Mutating a minibinder against a DUF1905 protein

A tyrosine on one of the target's helices stands out in this site, with leucines nearby and charged side chains around them. The site continues across strands and loops bearing other aromatic residues. The target is a DUF1905 domain-containing protein from Lewinellaceae, possibly just one domain of it.

Target sequence: MPTLTLPLTTANDGTEYGAVYFNVLKIPAAAVREILDRPHNANRVVCRINGEGVIHRGLMPDGHGDYILLISQEVKKQFGLADGEDVTIHLTPDDSDYGTPLPAEAAELWEIDPEAREVFHTLTPGKQRNLLLLIDKLKRPDSRAKKAVQIHEYLKAVNGKLDYRELNAWIKADNR

Starting binder, 70 residues: MSEEQERELEELYRLLARLRKEDAVEVVKLFGGTVYVEFSSNASLSDVFRILGEIDERVEKVGGIKLEII

Modelled complex:
Amino acid sequence: MPTLTLPLTTANDGTEYGAVYFNVLKIPAAAVREILDRPHNANRVVCRINGEGVIHRGLMPDGHGDYILLISQEVKKQFGLADGEDVTIHLTPDDSDYGTPLPAEAAELWEIDPEAREVFHTLTPGKQRNLLLLIDKLKRPDSRAKKAVQIHEYLKAVNGKLDYRELNAWIKADNR
Amino acid sequence: MSEEQERELEELYRLLARLRKEDAVEVVKLFGGTVYVEFSSNASLSDVFRILGEIDERVEKVGGIKLEII
Repeated sequence: MPTLTLPLTTANDGTEYGAVYFNVLKIPAAAVREILDRPHNANRVVCRINGEGVIHRGLMPDGHGDYILLISQEVKKQFGLADGEDVTIHLTPDDSDYGTPLPAEAAELWEIDPEAREVFHTLTPGKQRNLLLLIDKLKRPDSRAKKAVQIHEYLKAVNGKLDYRELNAWIKADNR
Repeated sequence: MSEEQERELEELYRLLARLRKEDAVEVVKLFGGTVYVEFSSNASLSDVFRILGEIDERVEKVGGIKLEII
């Protein structure tokens, strides 16, 4: 699996509704062809940055036959990355169950509440990943556990028919 | 392709341009059939869920578009 050293560049979104600047790594297609030839979620990668921690990303076509990988402001801060800096990355296929780290608190909930486990897995893979990511971002274990329970109690109540605005109202009501 | 689909896509782009101005949003863009959104580290979960709801509603109307938090 490839290790690449690439400059952190600025890409302009250039949409008709406004320019948006963001940082990317420009990935040659040849470097990731083996990853992309896989039958499932082939564009999803685990990216190790400068031999340190990892992030989960999708490789996005750049419209010219190559790919880009988005580097968020949070990732720049976490790894101390600067614009124009060469960044060394190691890419492997993302074979994780959810495309994001599984919070221990969600896994523990599923062990004791089979209905919660079942309803969560009726969600699309994208919605599963988004919810787990939001739980995992909470820094305190107690906060992660509380949010996991709140989210899953909502999902059980609506039989997996997730509406983020309804979930928001549910959580607000439960916090009172 | 269709006039209705073009109109829904235009509404999605208009939404994303508005959301880009919110303090809760660091980045939001549609690229390669996916809307990518990065929330500020200080964004409240209430703002996050509201914004996800707005985007999700629009991407469902366009069809074939995914929503990914980065």

Every structure and binding verdict here comes from computation, and none from experiment. Each trial mutates the incumbent, the best binder so far. Mutations are always in the binder, and the residues they touch are always the target's.

Is F39Y + S46N predicted to make the binder stickier? The binder's Phe39 has no stable contact, while Ser46, on its second helix, hydrogen bonds to the target's Asn168 and Lys172. No, far less sticky. Asn46 merely rests against Lys172, and Tyr39 finds no partner. The lost hydrogen bonds may matter, though the tyrosine could also disturb the binder's fold.

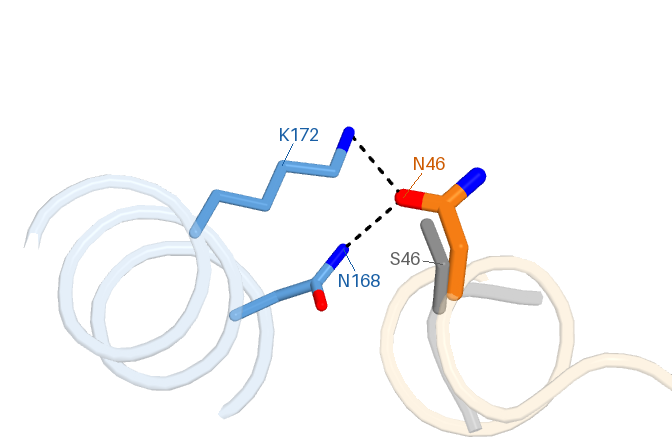
S46N beside the target's Asn168 and Lys172, with the old side chain gray, the new one orange and target residues blue. In every panel, a dashed line is a polar contact in that particular model; the text counts only contacts that most of the models share.

Would Y13D + L67F be preferred over the incumbent? Tyr13, on the binder's first helix, lies against the target's Thr15 and Tyr17, and the backbone of Leu67, on its third strand, bonds to Asn130. No, the incumbent is predicted to bind far better. Asp13 loses the loop contacts, and Phe67 only grazes Asn130 and Tyr164, without the backbone bond. Either loss could be responsible.

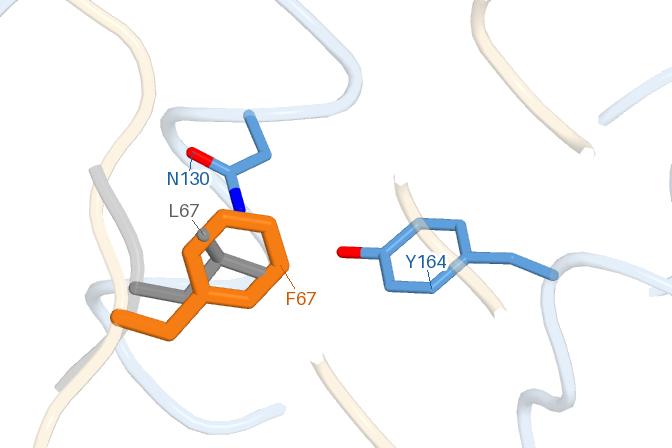
L67F with the target's Asn130 and Tyr164.

Should we expect E38A + L67I to leave binding intact, or change it? Glu38, on the binder's second strand, touches the target's Ser72 and bonds to the backbone of Gln73 and Glu74, while Leu67 holds Asn130. Predicted binding stays about intact, and the incumbent remains. Ala38 gives up those bonds and the pose shifts, but Ile67 keeps its backbone bond and reaches Tyr164. Removing an acid from beside Glu74 may offset some of the loss.

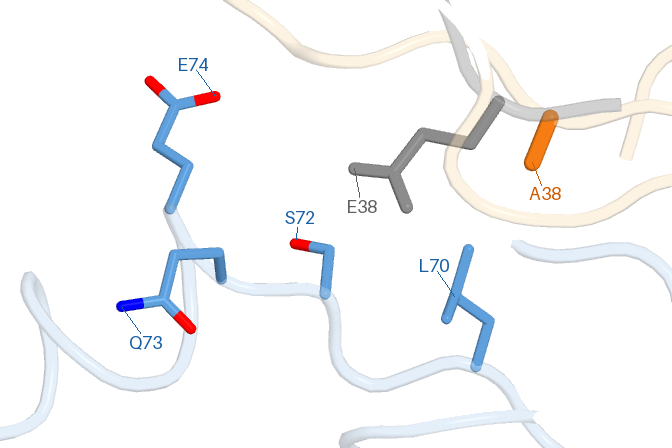
E38A with the target's Leu70, Ser72, Gln73 and Glu74.

Does V48I + I69E make the modelled binder stickier? The binder's Val48 touches the target's Leu134. Ile69 nestles against Asn130, Leu133 and Leu134, its backbone bonding to Arg129 and Asn130. No, much less sticky. Ile48 still meets Leu134, but Glu69 retains only Leu133, and the backbone bonds at both 67 and 69 disappear. A charge on this greasy patch is the likelier culprit.

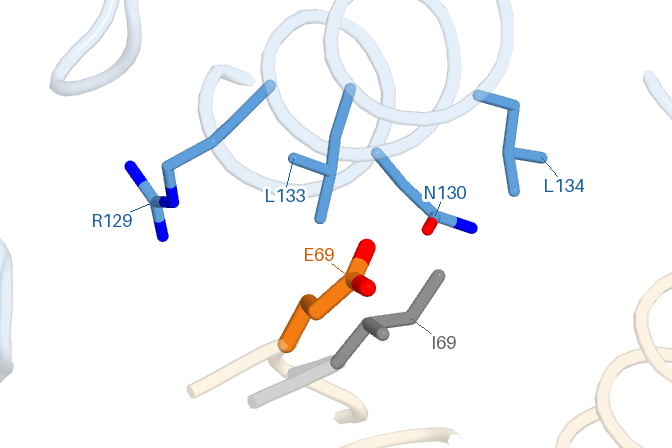
I69E with the target's Arg129, Asn130, Leu133 and Leu134.

Would A17K + F49Y engage the target better than the incumbent? The binder's Ala17 touches the target's Tyr17, and Phe49 sits among Leu134, Tyr164, Leu167, Asn168 and Ile171. No, the prediction strongly favors the incumbent. Tyr49 keeps the same neighbors, Lys17 only brushes Tyr17, and the binder's Val48 leaves Leu134. Burying a hydroxyl in a mostly nonpolar pocket may be costly, but the lysine could contribute too.

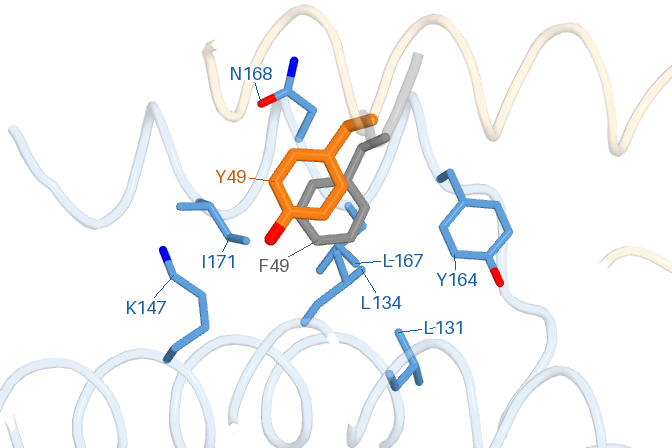
F49Y among target residues including Leu134, Tyr164, Leu167, Asn168 and Ile171.

Should V27Q + L45F change binding, or leave it intact? Val27, on the binder's first strand, has no lasting contact, and Leu45, on its second helix, meets the target's Leu138 and Lys147. Predicted binding changes for the better, and this becomes the incumbent. Gln27 reaches Phe22 and Gln73, while Phe45 adds Leu134 to its neighbors. Both plausibly cover more target surface, and their shares cannot be separated.

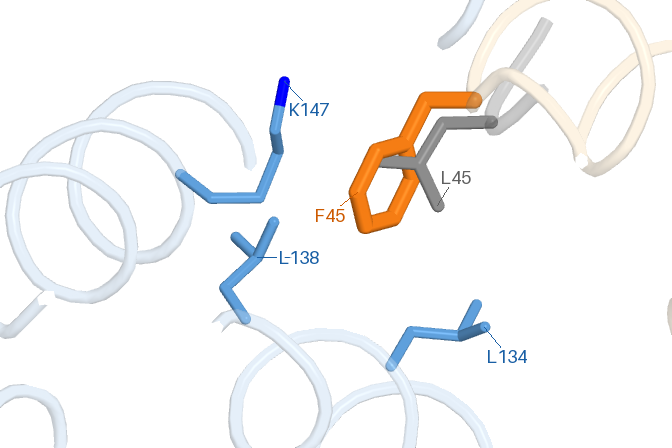
L45F with the target's Leu134, Leu138 and Lys147.

Is the binder predicted to be stickier with Y36H + E38A + E57D + I70A? Its Tyr36 covers the target's Phe22, Met60 and Leu70, Glu38 holds the Gln73 and Glu74 backbone, Glu57 pairs with Arg165, and Ile70 touches Phe22. No, less sticky. His36 keeps only Met60, both alanines make glancing contact, and the pose shifts. Asp57 keeps the salt bridge but lies near the like-charged Asp163. Since E38A was tolerated earlier, thinner nonpolar packing or that repulsion seems more suspect.

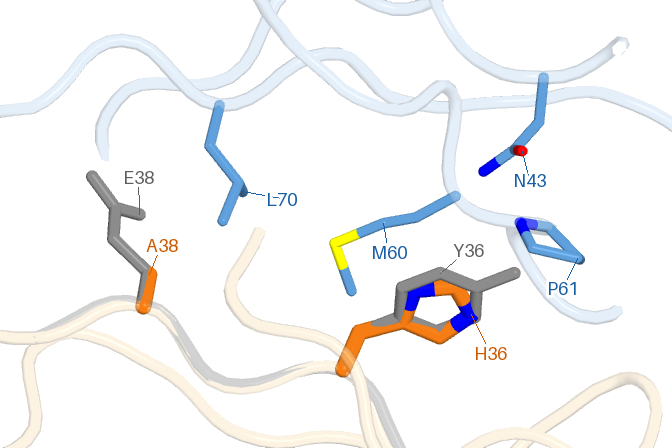
Y36H + E38A with the target's Asn43, Met60, Pro61 and Leu70, the old binder laid onto the new pose.

Would E54Y + I69V be preferred for engaging the target? The binder's Glu54 skims the target's Arg165, and Ile69 lies against Asn130, Leu133 and Leu134. No, neither design is predicted to bind better, so the incumbent stays. Tyr54 leans on Arg165. Val69 loses Leu134 but keeps Leu133 and the backbone bond to Asn130, suggesting that a smaller nonpolar side chain can serve here.

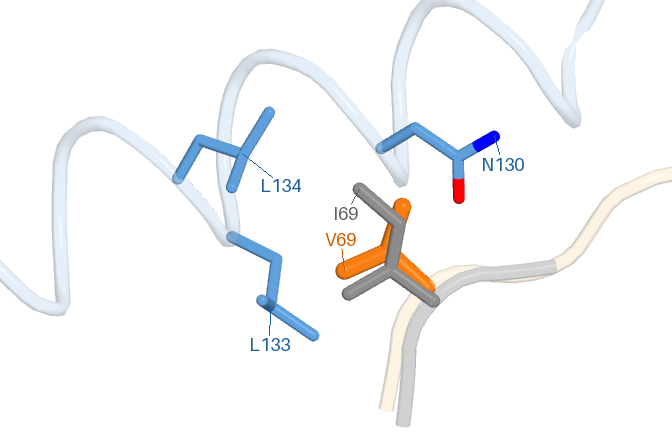
I69V with the target's Asn130, Leu133 and Leu134.

Should we expect K29P + R50S to alter binding? The binder's Lys29 bonds to the backbone of the target's Ala11 and touches Asn12, Asp13 and Phe22, while Arg50 is only just within reach of Arg165 and Asn168. Predicted binding is essentially intact, and neither mutation is kept. Pro29 retains Phe22 alone, and Ser50 grazes Asn168. The lysine's polar contacts appear dispensable.

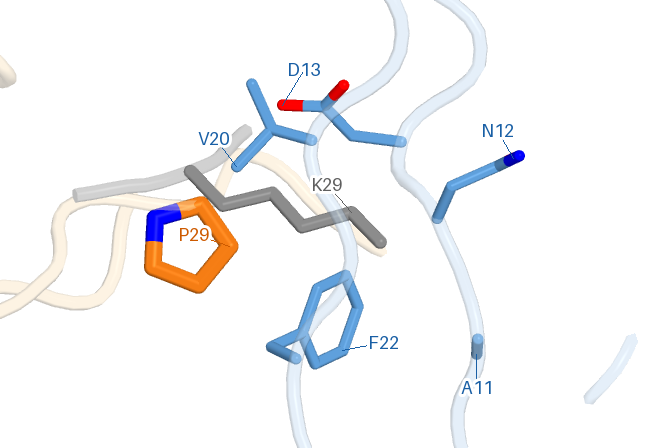
K29P with the target's Ala11, Asn12, Asp13, Val20 and Phe22.

Does R14M + E26N + D56K + L67V make the binder stickier? Its Arg14 brushes the target's Tyr17, Glu26 touches Gln73, Asp56 pairs with Lys127 and meets Tyr164, and Leu67 bonds to Asn130. No, it is predicted to be far less sticky. Met14 settles against Tyr17, Asn26 loosens from Gln73, and Val67 keeps the backbone bond. Lys56 replaces a salt bridge with neighboring positive charges, the most plausible cause.

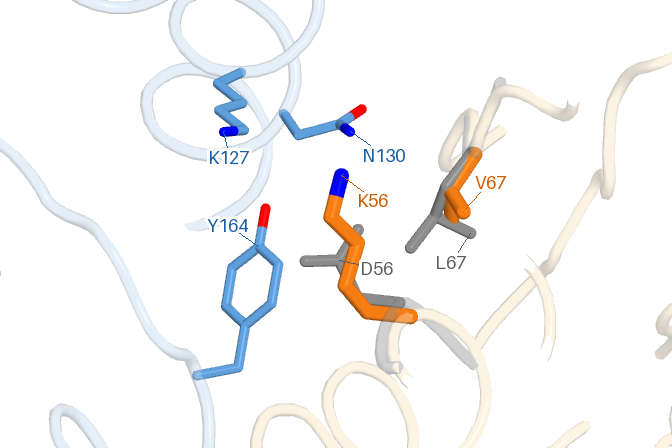
D56K + L67V with the target's Lys127, Asn130 and Tyr164.

Would R14N + V28I + E38A + I69Q be preferred over the incumbent? The binder's Arg14 and Val28 lightly touch the target's Tyr17 and Phe22, respectively. Glu38 holds the Gln73 and Glu74 backbone, and Ile69 covers Leu133 and Leu134. No, the incumbent binds far better in the prediction. Asn14 loses contact, Ala38 loses its bonds, Ile28 gains a backbone bond to Tyr21, and the pose shifts. Gln69 adds a hydrogen bond to Asn130 but leaves Leu134. As with glutamate, a polar side chain at 69 seems ill suited to the leucines.

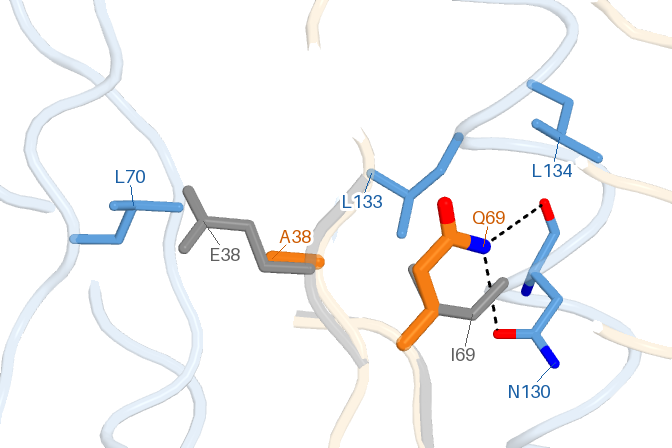
I69Q + E38A with the target's Leu70, Asn130, Leu133 and Leu134, the old binder laid onto the new pose.

Should E10D + K29F + T34I + F45M leave binding intact, or change it? The binder's Glu10 now only skims the target's Tyr17, Lys29 spans Ala11 to Asp13 and Phe22, Thr34 has no regular partner, and Phe45 meets Leu134, Leu138 and Lys147. The predicted change is for the better, giving a new incumbent. Asp10 hydrogen bonds to Tyr17, and Phe29 lies against Phe22 and Leu70, with the binder's Phe31 also reaching Phe22. Ile34 stays out of contact, and Met45 keeps only Lys147. The aromatic cluster is an attractive explanation, though no mutation is tested alone.

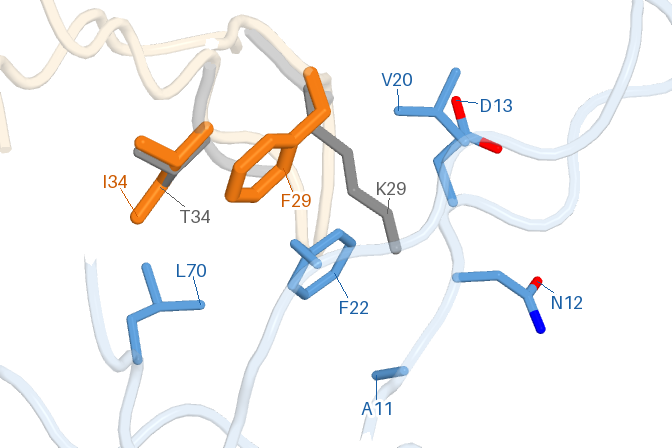
K29F + T34I with target residues including Asp13, Val20, Phe22 and Leu70.

Is R14K + E26A + F31Y + F49L predicted to make the binder stickier? Its Arg14 grazes the target's Tyr17, Glu26 touches Gln73, Phe31 covers Phe22, Met60 and Ile68, and Phe49 fills the pocket beside Tyr164. No, about equally sticky, so the incumbent stands. Lys14 rests on Tyr17, Ala26 bonds to Gln73 through its backbone, and Tyr31 keeps the same partners. Leu49 retains only Leu167 and Asn168, but the binder's Met45 reaches Leu134, perhaps compensating.

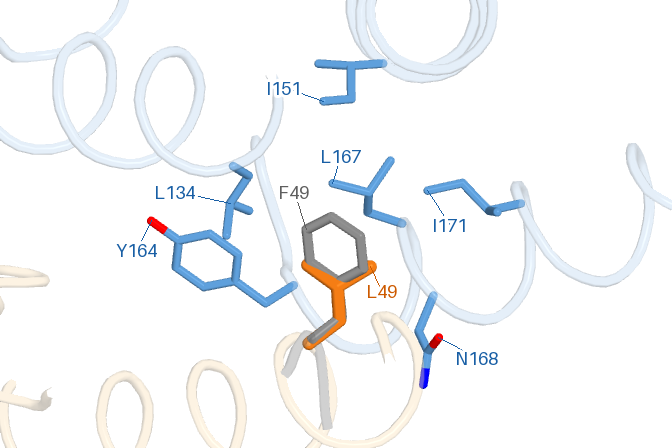
F49L among the target's Leu134, Ile151, Tyr164, Leu167, Asn168 and Ile171.

Would D10V + E38N + E57Q + E68Q engage the target better? The binder's Asp10 bonds to the target's Tyr17, Glu38 bonds to the Gln73 and Glu74 backbone, and Glu57 and Glu68 form salt bridges with Arg165 and Arg129. No, the incumbent is predicted to bind better. Val10 simply touches Tyr17, Asn38 makes only faint contact, Gln57 hydrogen bonds to Arg165, and Gln68 lies against Arg129. Neutral amides probably cannot replace the attraction of acids to these arginines.

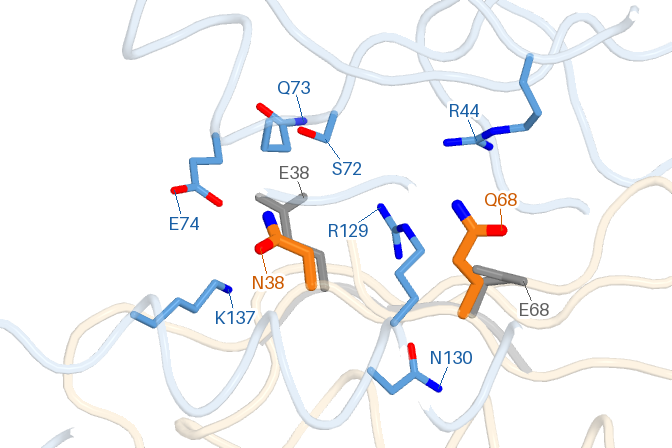
E38N + E68Q with target residues including Ser72, Gln73, Glu74 and Arg129.

Should we expect R20K + Q27T + F31Y + S46Q to change binding? The binder's Arg20 touches the target's Val20, Gln27 skims Phe22, Ser72 and Gln73, Phe31 covers Phe22, Met60 and Ile68, and Ser46 bonds to Asn168 and Lys172. Predicted binding is left about intact, and the incumbent stays. Lys20 and Tyr31 keep their partners, and Thr27 brushes Val20. Gln46 loses the bond to Lys172 but, unlike the earlier asparagine, preserves the backbone bond to Asn168, which may be the more useful one.

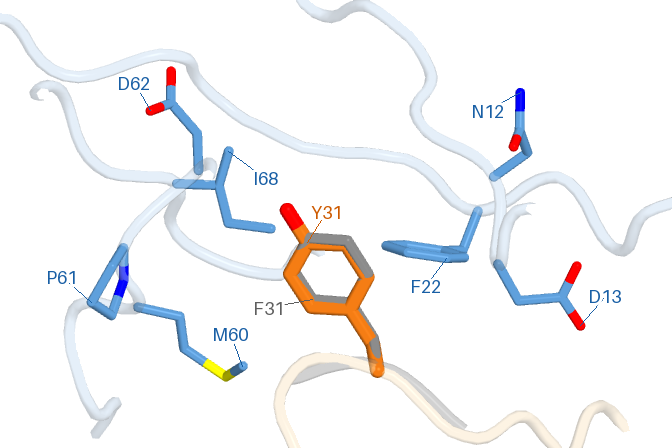
F31Y among target residues including Phe22, Met60, Asp62 and Ile68.

Does E26N + F29S + Y36M + L52I make the modelled binder stickier? Its Glu26 touches the target's Gln73, Phe29 covers Phe22 and Leu70, Tyr36 meets Met60 and Leu70, and Leu52 leans on Tyr164. No, less sticky. Asn26 gains a backbone bond to Gln73, Met36 keeps its partners, and Ile52 adds Leu134. However, Ser29 loses Leu70, and the binder's second helix loses contacts with Leu134, Lys147 and Asn168. Both the missing rings and a disturbed helix could contribute.

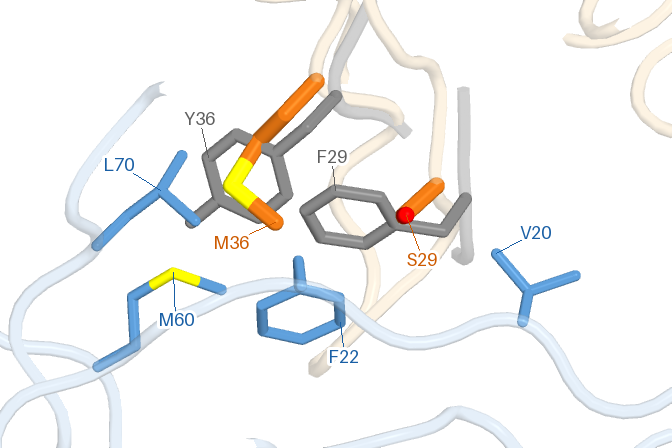
F29S + Y36M with the target's Val20, Phe22, Met60 and Leu70.

Would F29A + F31L + E38D + F49T be preferred over the incumbent? The binder's Phe29 and Phe31 share the target's Phe22, Glu38 holds the Gln73 and Glu74 backbone, and Phe49 occupies the pocket beside Tyr164. No, the prediction favors the incumbent. Ala29 trades Leu70 for Val20, Leu31 trades Ile68 for Asp13, and Asp38 loses the bond to Glu74. Thr49 bonds to Asn168 but leaves Leu134, Tyr164 and Ile171. Leucine lost those contacts too without a net penalty, so threonine's polarity or the smaller strand residues may explain the decline.

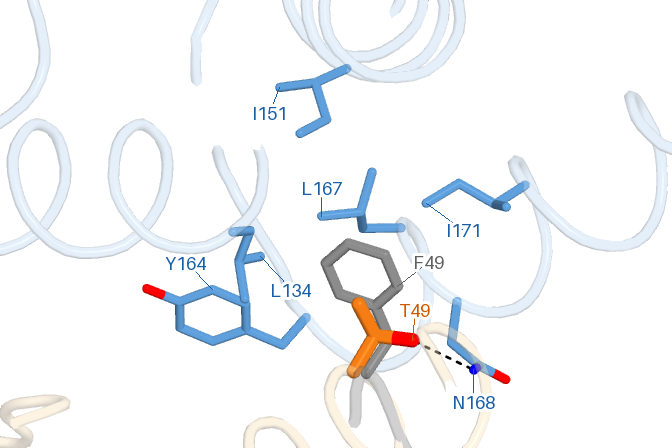
F49T among the target's Leu134, Ile151, Tyr164, Leu167, Asn168 and Ile171.

The best design overall carries E10D + V27Q + K29F + T34I + L45M, with position 45 having passed through phenylalanine. It is predicted to bind better than the start, and its modelled interface is confident.

Final binder: MSEEQERELDELYRLLARLRKEDAVEQVFLFGGIVYVEFSSNASMSDVFRILGEIDERVEKVGGIKLEII

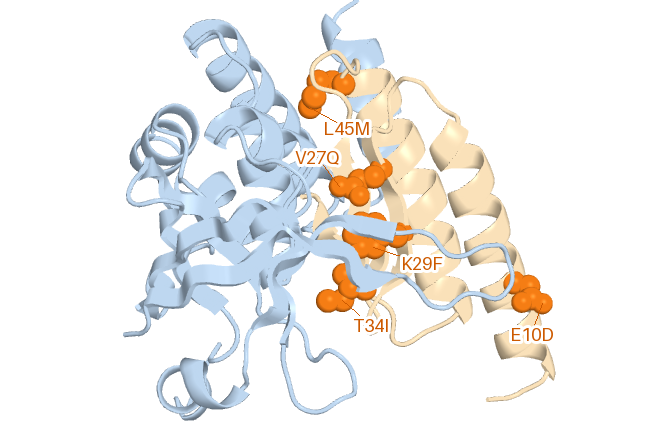
The whole final complex, target pale blue and binder pale orange, with side chains that differ from the start as orange spheres.

Because mutations came in groups, the preferences at single positions are inferences. Against the target's helices, the predictions favor nonpolar side chains: phenylalanine or leucine at binder position 49 in the pocket by Tyr164, and isoleucine or valine at 69 against Leu133. They also favor keeping the backbone bonds from 67 and 69 to Asn130, and from 46 to Asn168. Around that core, acids at binder positions 56, 57 and 68 suit the target's Lys127, Arg165 and Arg129.

Over the target's Phe22, Met60, Ile68 and Leu70, the predictions favor aromatic rings at binder positions 29, 31 and 36, with phenylalanine or tyrosine acceptable at 31. The target's Tyr17 is served by the binder's Tyr13 and a hydrogen bond from Asp10. The predictions disfavor designs with a polar residue at 69, a hydroxyl at 49, a positive charge at 56, phenylalanine at 67, or neutral replacements for the acids facing the arginines.